Client: Which surface of the target does this nanobody cover? The target is the ribosome assembly RNA-binding protein YhbY from Myxococcia.

Target sequence: MSSKLTPRQLRDLRGQGHKLKALVRIGKDGINDSVIAAVDRALSDHELVKVKLIQGCLLDKDEAAQALAKDTRSILVQRIGRTSLLFRKKPPEKKQEKKPVKKPVKKLGGKLGGKPGRKPGKRPLRKDR

Starting nanobody: QVQLVESGGGLVQAGGSLRLSCAASGFPISKYYTAWYRQAPGKEREWVAAIGLRDGTTKYADSVKGRFTISRDNAKNTVYLQMNSLKPEDTAVYYCYVLRNRAYWGQGTQVTVSA

In silico complex, binder last:
């Protein structure tokens, strides 16, 4: 359950997304670890990313859109046809960490193991679930 | 809960055949994109074949086209990979893959092709 966007925020993001070109394209190879890593990097760089299923891709467009959002922990802002618009707010430019900054910016929360601690593809042989 | 169980792997001599099975539970496999991937030691997982949910269109990696056939038996909720004319280069762990609101992977089954 990622944070929800208000209807106004969603409309604004859809408007911004209209002019974007797809940064990630998915072909016959489907959504694998490499695709997820590419989308994750794009979201870290740009926050609002368009992904397109190109010709040759056999994925169902609704399932693909949901999987992309879920597996990158992003919000699916819009799906039109074979194109999905994803949003994930990037963390503040860091630096920060460590040091004492005692600015009360903290919420200890935030799975701080966000990007760097996740090991995508590290468990291809797990079968519990 | 989605579970995917592969079977049918084993040791076979070059030129031989094996049929892999991927039995799904928790959902009807025919509604979703299903694929086989494989991973040889020291290499990244590579896509091998897929069958789509609409008209059952199949696609294959160039390295296996003509030798491997993916198929689906909806009554058994199972997807198969028939592998013929096996080569030592086909040696790998083979994984079933289903895309259903997220990617699901089976546990893998070993295929070893001896020269």
């Amino acid at each position: 359950m990622s944070s929800k966007l208000t209807p106004r925020q969603l409309r604004d993001l859809r408007g911004q997304g209209h002019k974007l070109k797809a940064l990630v394209r998915i072909g016959k190879d489907g959504i694998n670890d490499s695709v997820i890593a590419a989308v994750d990097r794009a979201l870290s760089d740009h926050e609002l990313v368009k992904v397109k299923l190109i010709q040759g891709c056999l994925l169902d467009k609704d399932e693909a859109a949901q999987a992309l959002a879920k597996d990158t922990r992003s919000i699916l802002v819009q799906r039109i046809g074979r194109t999905s618009l994803l949003f994930r707010k990037k963390p503040p430019e860091k630096k920060q960490e460590k040091k004492p900054v005692k600015k009360p910016v903290k919420k200890l929360g935030g799975k701080l193991g966000g990007k760097p601690g996740r090991k995508p593809g590290k468990r291809p042989l797990r079968k519990d679930r | 809960q989605v579970q995917l169980v592969e079977s049918g792997g084993g040791l076979v001599q070059a030129g031989g055949s094996l049929r892999l099975s991927c039995a799904a539970s928790g959902f009807p496999i025919s509604k979703y994109y299903t694929a086989w991937y494989r991973q040889a030691p020291g290499k990244e997982r590579e896509w091998v074949a897929a069958i789509g949910l609409r008209d059952g269109t199949t696609k294959y990696a160039d390295s296996v086209k003509g030798r491997f056939t993916i198929s689906r038996d909806n009554a058994k909720n199972t997807v198969y990979l028939q592998m013929n004319s096996l080569k030592p280069e086909d040696t790998a762990v083979y994984y079933c893959y289903v895309l259903r609101n997220r990617a699901y992977w089976g546990q893998g089954t070993q295929v070893t092709v001896s020269a």

Consultant: It covers two loops and the neighboring helices, where the target's hydrophobic I31, L58 and L59 lie among acidic D29, D33, D60, E63 and D71. Numbering is sequential along each chain, not by an antibody scheme. All structures and binding effects here are computed rather than measured.

Client: For the first round, which way do Y97F and N101S shift affinity?

Consultant: Downward, by prediction. In the binder's CDR3, Y97 hydrogen-bonds to the backbone of target I31, while N101 contacts target E63, Q66 and A67. Phenylalanine lacks the hydroxyl and serine has less reach, but the variant has no reliable pose, and neither edit can be blamed alone. The start remains the working design.

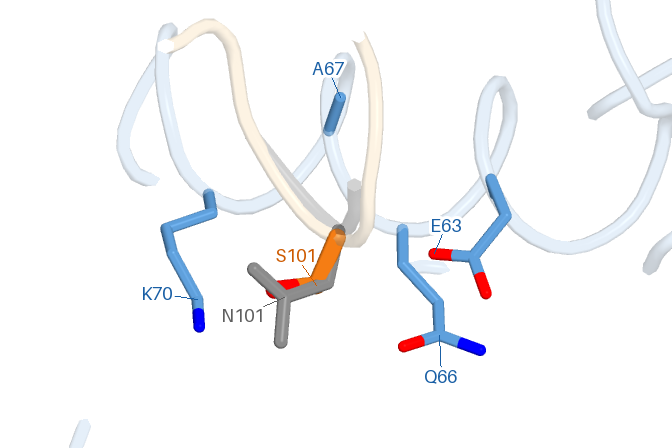
N101S is overlaid on the earlier pose, with the old side chain gray, the new one orange and target E63, Q66, A67 and K70 blue. These views use one predicted model apiece and draw its polar contacts as dashes; the text follows the consensus of the predictions, so the two can differ.

Client: Do R102S and A103R hurt or help?

Consultant: They help greatly in the model, and both enter the working design. The CDR3 arginine effectively moves one place along. R102 formed a salt bridge with target D71; R103 bridges both D33 and D71 and lies against I31, while S102 keeps the contact with target K70. Reaching two acids plausibly helps, though the pose also shifts, pairing binder D62 with target K28 and costing binder Y33 and N101 a hydrogen bond each.

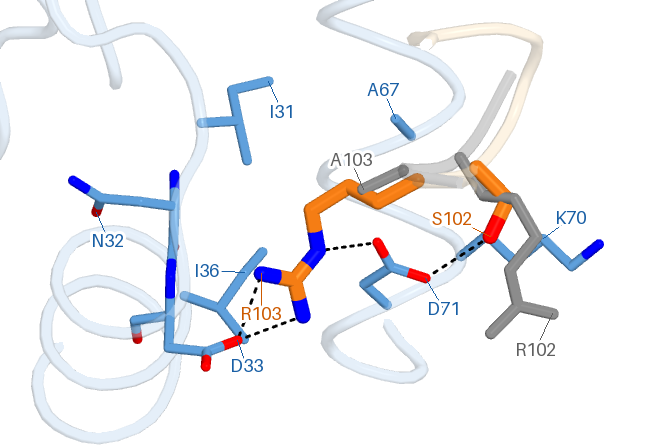
R102S and A103R are shown with target I31, D33, K70 and D71.

Client: I'm thinking about Y33V. Worth it?

Consultant: Probably not; binding is predicted to fall sharply. Y33 in CDR1 rests against target L58 and L59. Valine is likely too short to cover those leucines, and no dependable pose emerges.

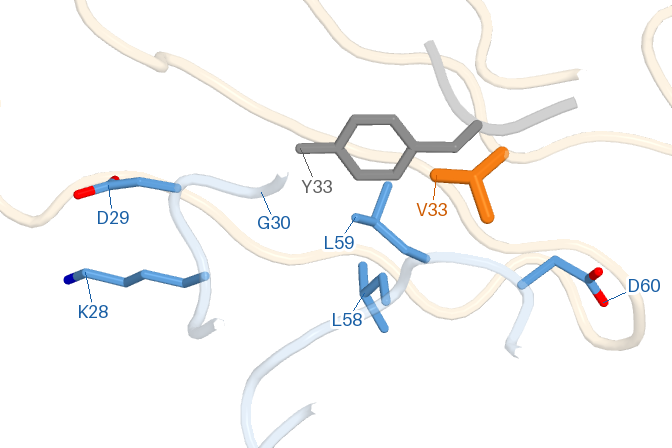
Y33V appears beside target L58, L59 and D60.

Client: Do G52Y and R103A make the binder less effective?

Consultant: Yes, far less, the model predicts. Alanine cannot form R103's salt bridges, and tyrosine may crowd CDR2 where G52 only grazes target L58. The variant cannot be placed reliably, and either edit could be responsible.

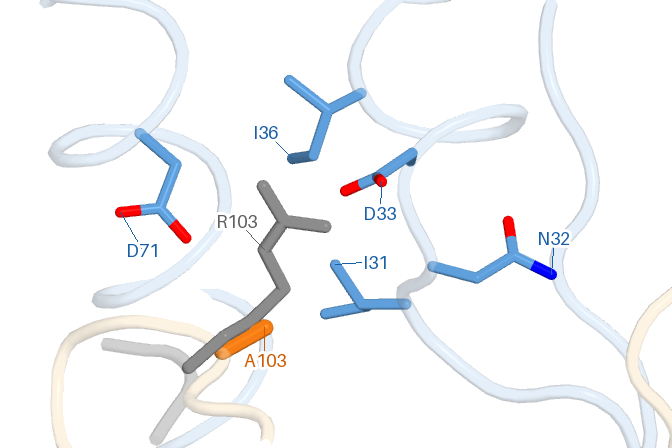
R103A is shown with target I31, D33 and D71.

Client: Tell me what L53S does to affinity.

Consultant: It raises predicted affinity and joins the working design. L53 in CDR2 presses against target D60, whereas serine hardly reaches it. Taking a greasy side chain away from a carboxylate may leave that charge better hydrated.

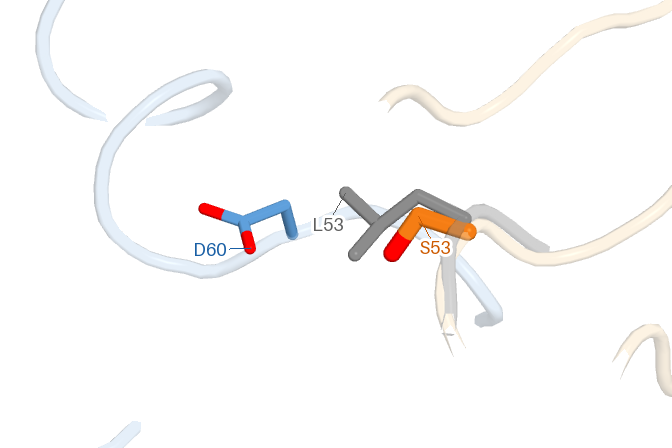
L53S appears next to target D60.

Client: In which direction do Y32E and L99R move affinity?

Consultant: Steeply downward, as computed. Y32 in CDR1 leans on target E63, and L99 in CDR3 nestles among target L59, E63, A64 and A67. No trustworthy pose results, but one edit would set an acid beside an acid, and the other could bury a charge.

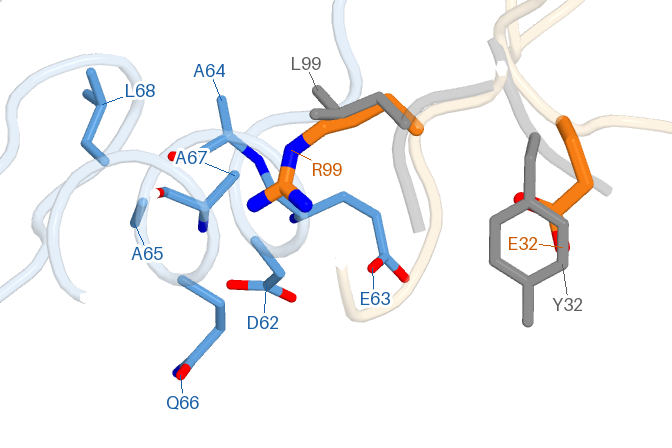
Y32E and L99R are overlaid on the earlier pose near target E63, A64 and A67.

Client: Say whether S53D hurts or helps.

Consultant: It hurts predicted binding. Where serine only brushes target D60, aspartate brings a second negative charge close, so repulsion is the likely cause. S53 stays.

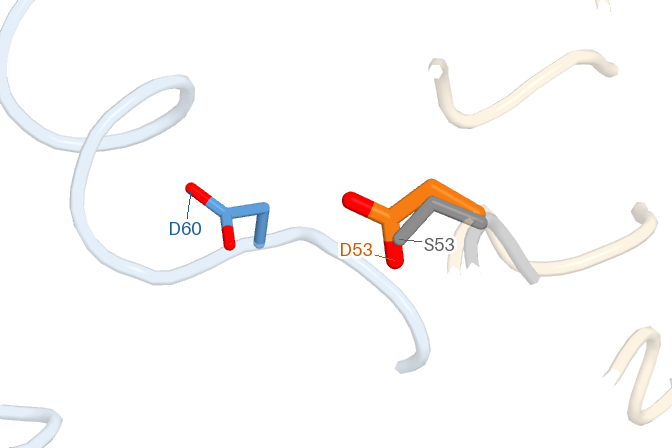
S53D is shown beside target D60.

Client: Are K59F and Y97F worth making?

Consultant: Probably not; a large loss of binding is predicted. Binder K59 in CDR2 touches target G56 and L58, but phenylalanine keeps only L58. F97 gives up the hydrogen bond to target I31's backbone, although binder R103 gains one there. Binder Y60 also loses its backbone bond to target K28. The two edits' shares cannot be separated.

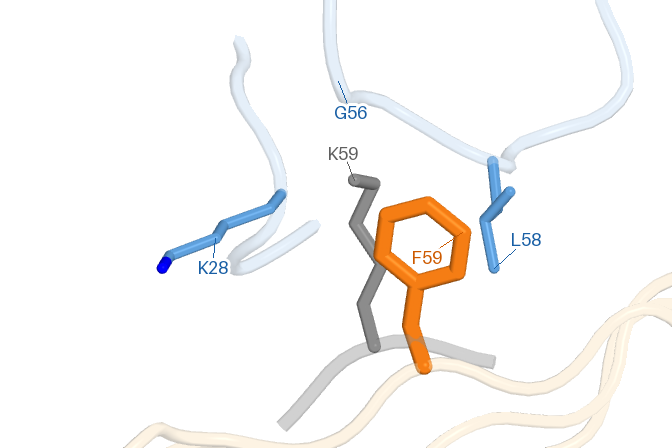
K59F appears with target K28, G56 and L58.

Client: Does Y33I leave the binder less effective?

Consultant: Yes, much less, by prediction, and with no credible pose. Isoleucine is larger than valine yet also fares badly, suggesting that target L58 and L59 suit tyrosine's broad ring better than a branched aliphatic group.

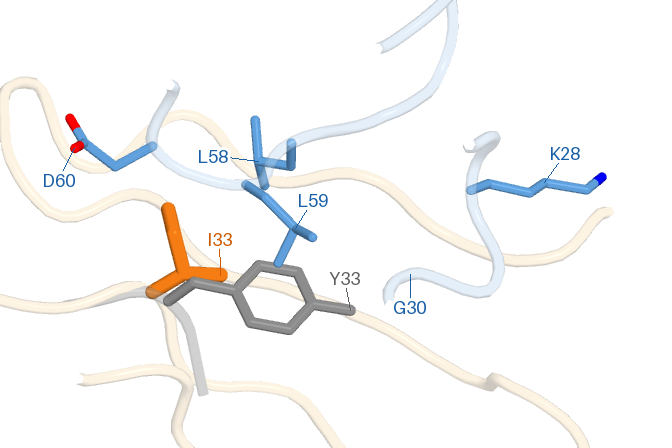
Y33I is shown near target L58, L59 and D60.

Client: What do G52A and Y97L do to affinity?

Consultant: They raise it in the model, and the working design takes both. A52 settles against target L58, which glycine scarcely reached. L97 makes no lasting target contact, and binder R103 takes over hydrogen bonding to target I31's backbone. That handover also accompanied the loss with K59F and Y97F, so it guarantees nothing. The added methyl may fill a small gap, but neither edit is isolated.

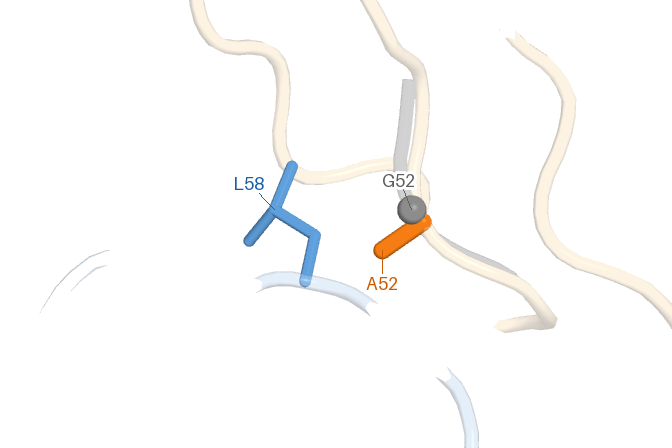
G52A appears beside target L58.

Client: Predict the direction for A52I and N101F.

Consultant: Downward; affinity is expected to drop a long way. A52 already meets target L58, and N101 lies against target Q66 with backbone hydrogen bonds to E63 and A67. Either bulkier replacement might overfill its site, though there is no reliable pose to confirm it.

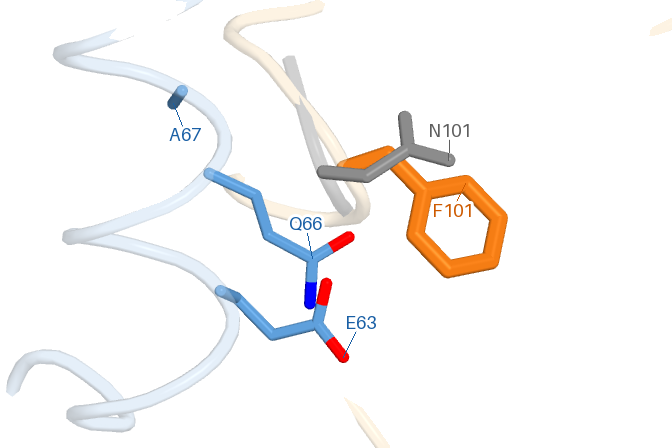
N101F is overlaid on the earlier pose by target E63, Q66 and A67.

Client: Does L99H help or hurt?

Consultant: It hurts badly in the prediction. Leucine fits against target I31, L59, E63 and A64; histidine keeps the first two and trades the others for A67. Binder Y33 and S53, which by now hydrogen-bond to target D60, lose those bonds, as does binder Y60 with target K28. A polar ring seems to fit poorly here and unsettle the wider interface.

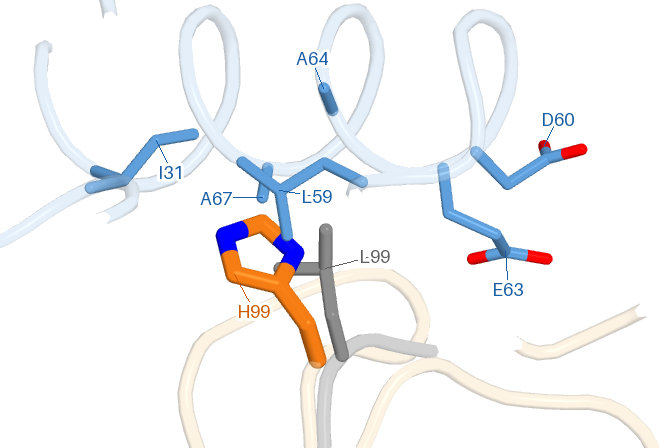
L99H is shown among target I31, L59, E63, A64 and A67.

Client: How about Y32T with A52V? Worthwhile?

Consultant: Probably not; modelled binding falls heavily, and the pose is uncertain. Threonine removes the ring lying on target E63, while valine adds a branch against target L58. Tyrosine, isoleucine and valine at binder position 52 all accompany losses, hinting at limited room, but each comes with a second edit.

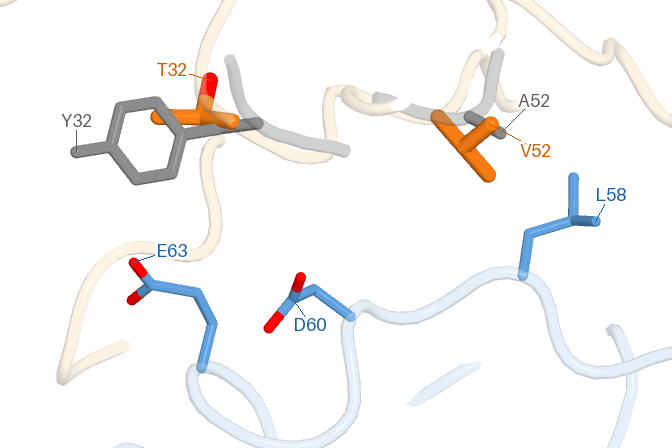
Y32T and A52V appear with target L58, D60 and E63.

Client: Is the binder less effective with T57I?

Consultant: No, it is predicted to be about equally effective. Either side chain at this CDR2 position rests on target L58, so extra hydrophobicity apparently adds little. The working design keeps T57.

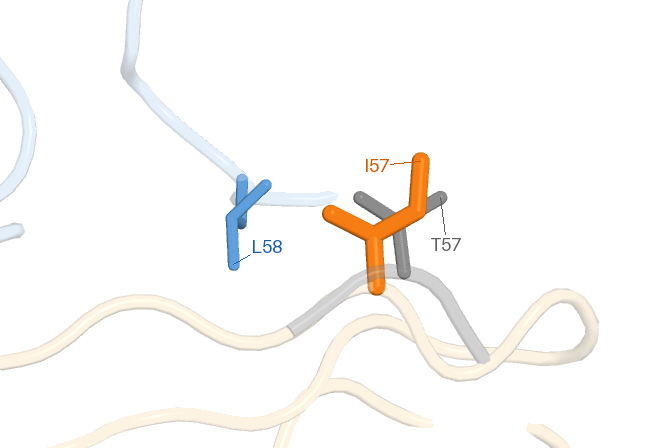
T57I is shown next to target L58.

Client: Tell me how R100P and R103A affect affinity.

Consultant: They lower predicted affinity severely, leaving no convincing pose. R100 in CDR3 only skims target E63, but proline could distort the loop. Alanine removes the side chain that bridges target D33 and D71 and bonds to I31's backbone.

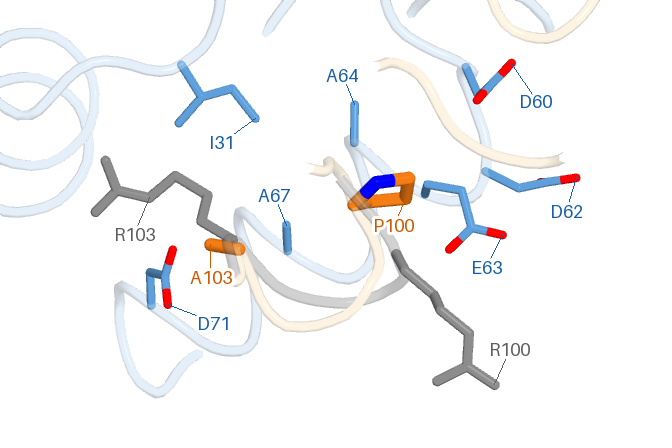
R100P and R103A are overlaid on the earlier pose near target I31, E63 and D71.

Client: Which way does affinity go with S53E and L99M?

Consultant: Far downward, by prediction. Glutamate replaces S53's hydrogen bond to target D60 with a like charge, echoing S53D, and binder Y33 loses its backbone bond to D60. Methionine keeps most of L99's contacts but misses target A64. Both edits may contribute.

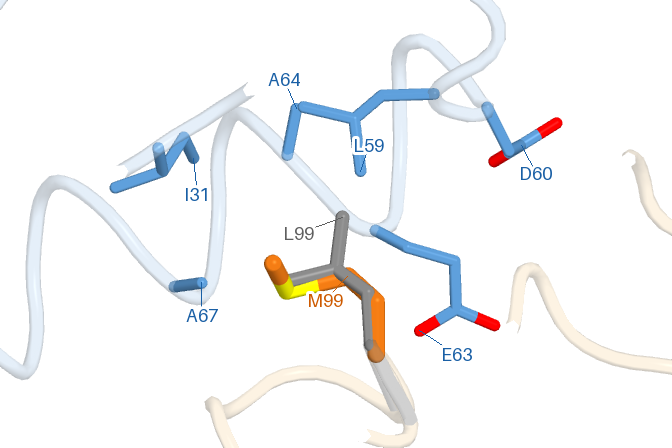
L99M appears among target I31, L59, E63 and A64.

Client: Would S53T with R103A hurt or help?

Consultant: The pair hurts computed binding greatly, and no firm pose is found. Threonine retains a hydroxyl that might still reach target D60, whereas alanine cannot pair with target D33 or D71. Losing arginine is the likelier cause, though that is an inference.

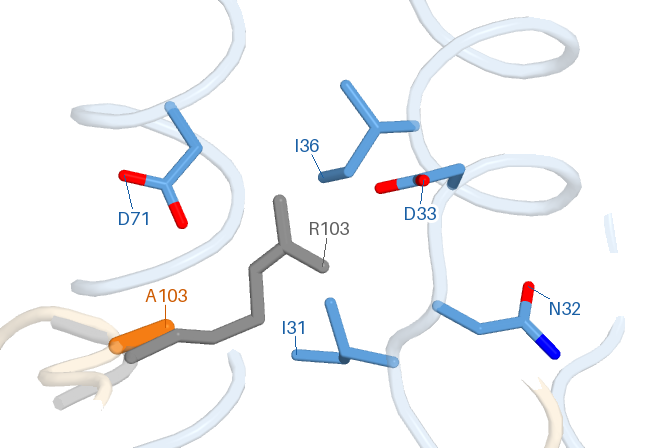
R103A is shown near target I31, D33 and D71.

Client: And A50S with R103L, is that worth it?

Consultant: Probably not; much weaker binding is predicted, without a dependable pose. A50 in CDR2 has only a glancing contact with target L58, which says little about serine there. Leucine could still touch target I31, but offers neither R103's charge nor its hydrogen bond.

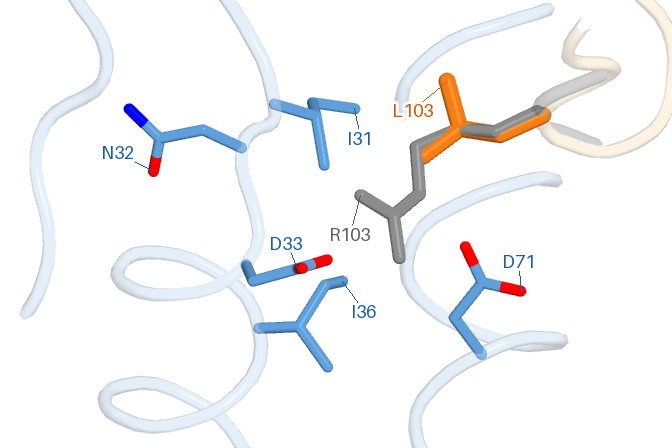
R103L is overlaid on the earlier pose beside target I31, D33 and D71.

Client: Which design comes out best overall?

Consultant: The one carrying G52A, L53S, Y97L, R102S and A103R. It is predicted to bind far better than the start, with a confidently modelled interface.

Final nanobody: QVQLVESGGGLVQAGGSLRLSCAASGFPISKYYTAWYRQAPGKEREWVAAIASRDGTTKYADSVKGRFTISRDNAKNTVYLQMNSLKPEDTAVYYCLVLRNSRYWGQGTQVTVSA

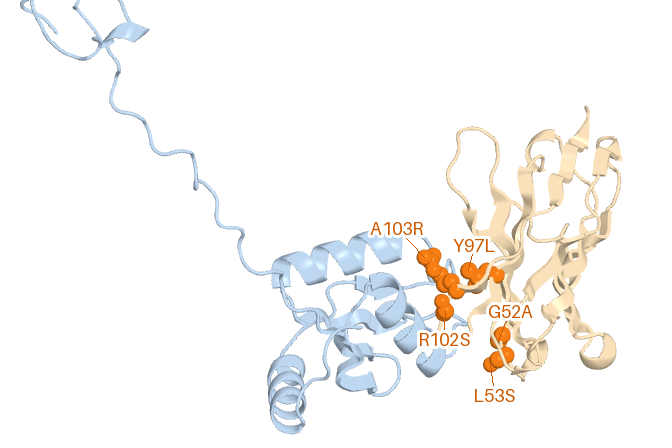
The whole final complex shows the target in pale blue and the binder in pale orange, with side chains changed from the start as orange spheres.

Client: So what does this target want from a binder?

Consultant: The predictions favor arginine at binder position 103, introduced alongside S102, reaching target D33, D71 and I31. They favor leucine at 99 against target I31 and L59, and tyrosine at 33 across target L58 and L59. In CDR2 they prefer small residues: neutral serine at 53 beside target D60, and alanine at 52 against target L58, a gain seen together with L97. Position 57 accepts threonine or isoleucine. Binder Y32, K59 and N101 seem worth keeping, though the evidence comes only from paired edits.

The predictions disfavor an acid beside target D60, histidine at binder position 99, and valine or isoleucine at 33. Less certainly, because other edits come along, they also argue against bulk at 52 and against giving up R103.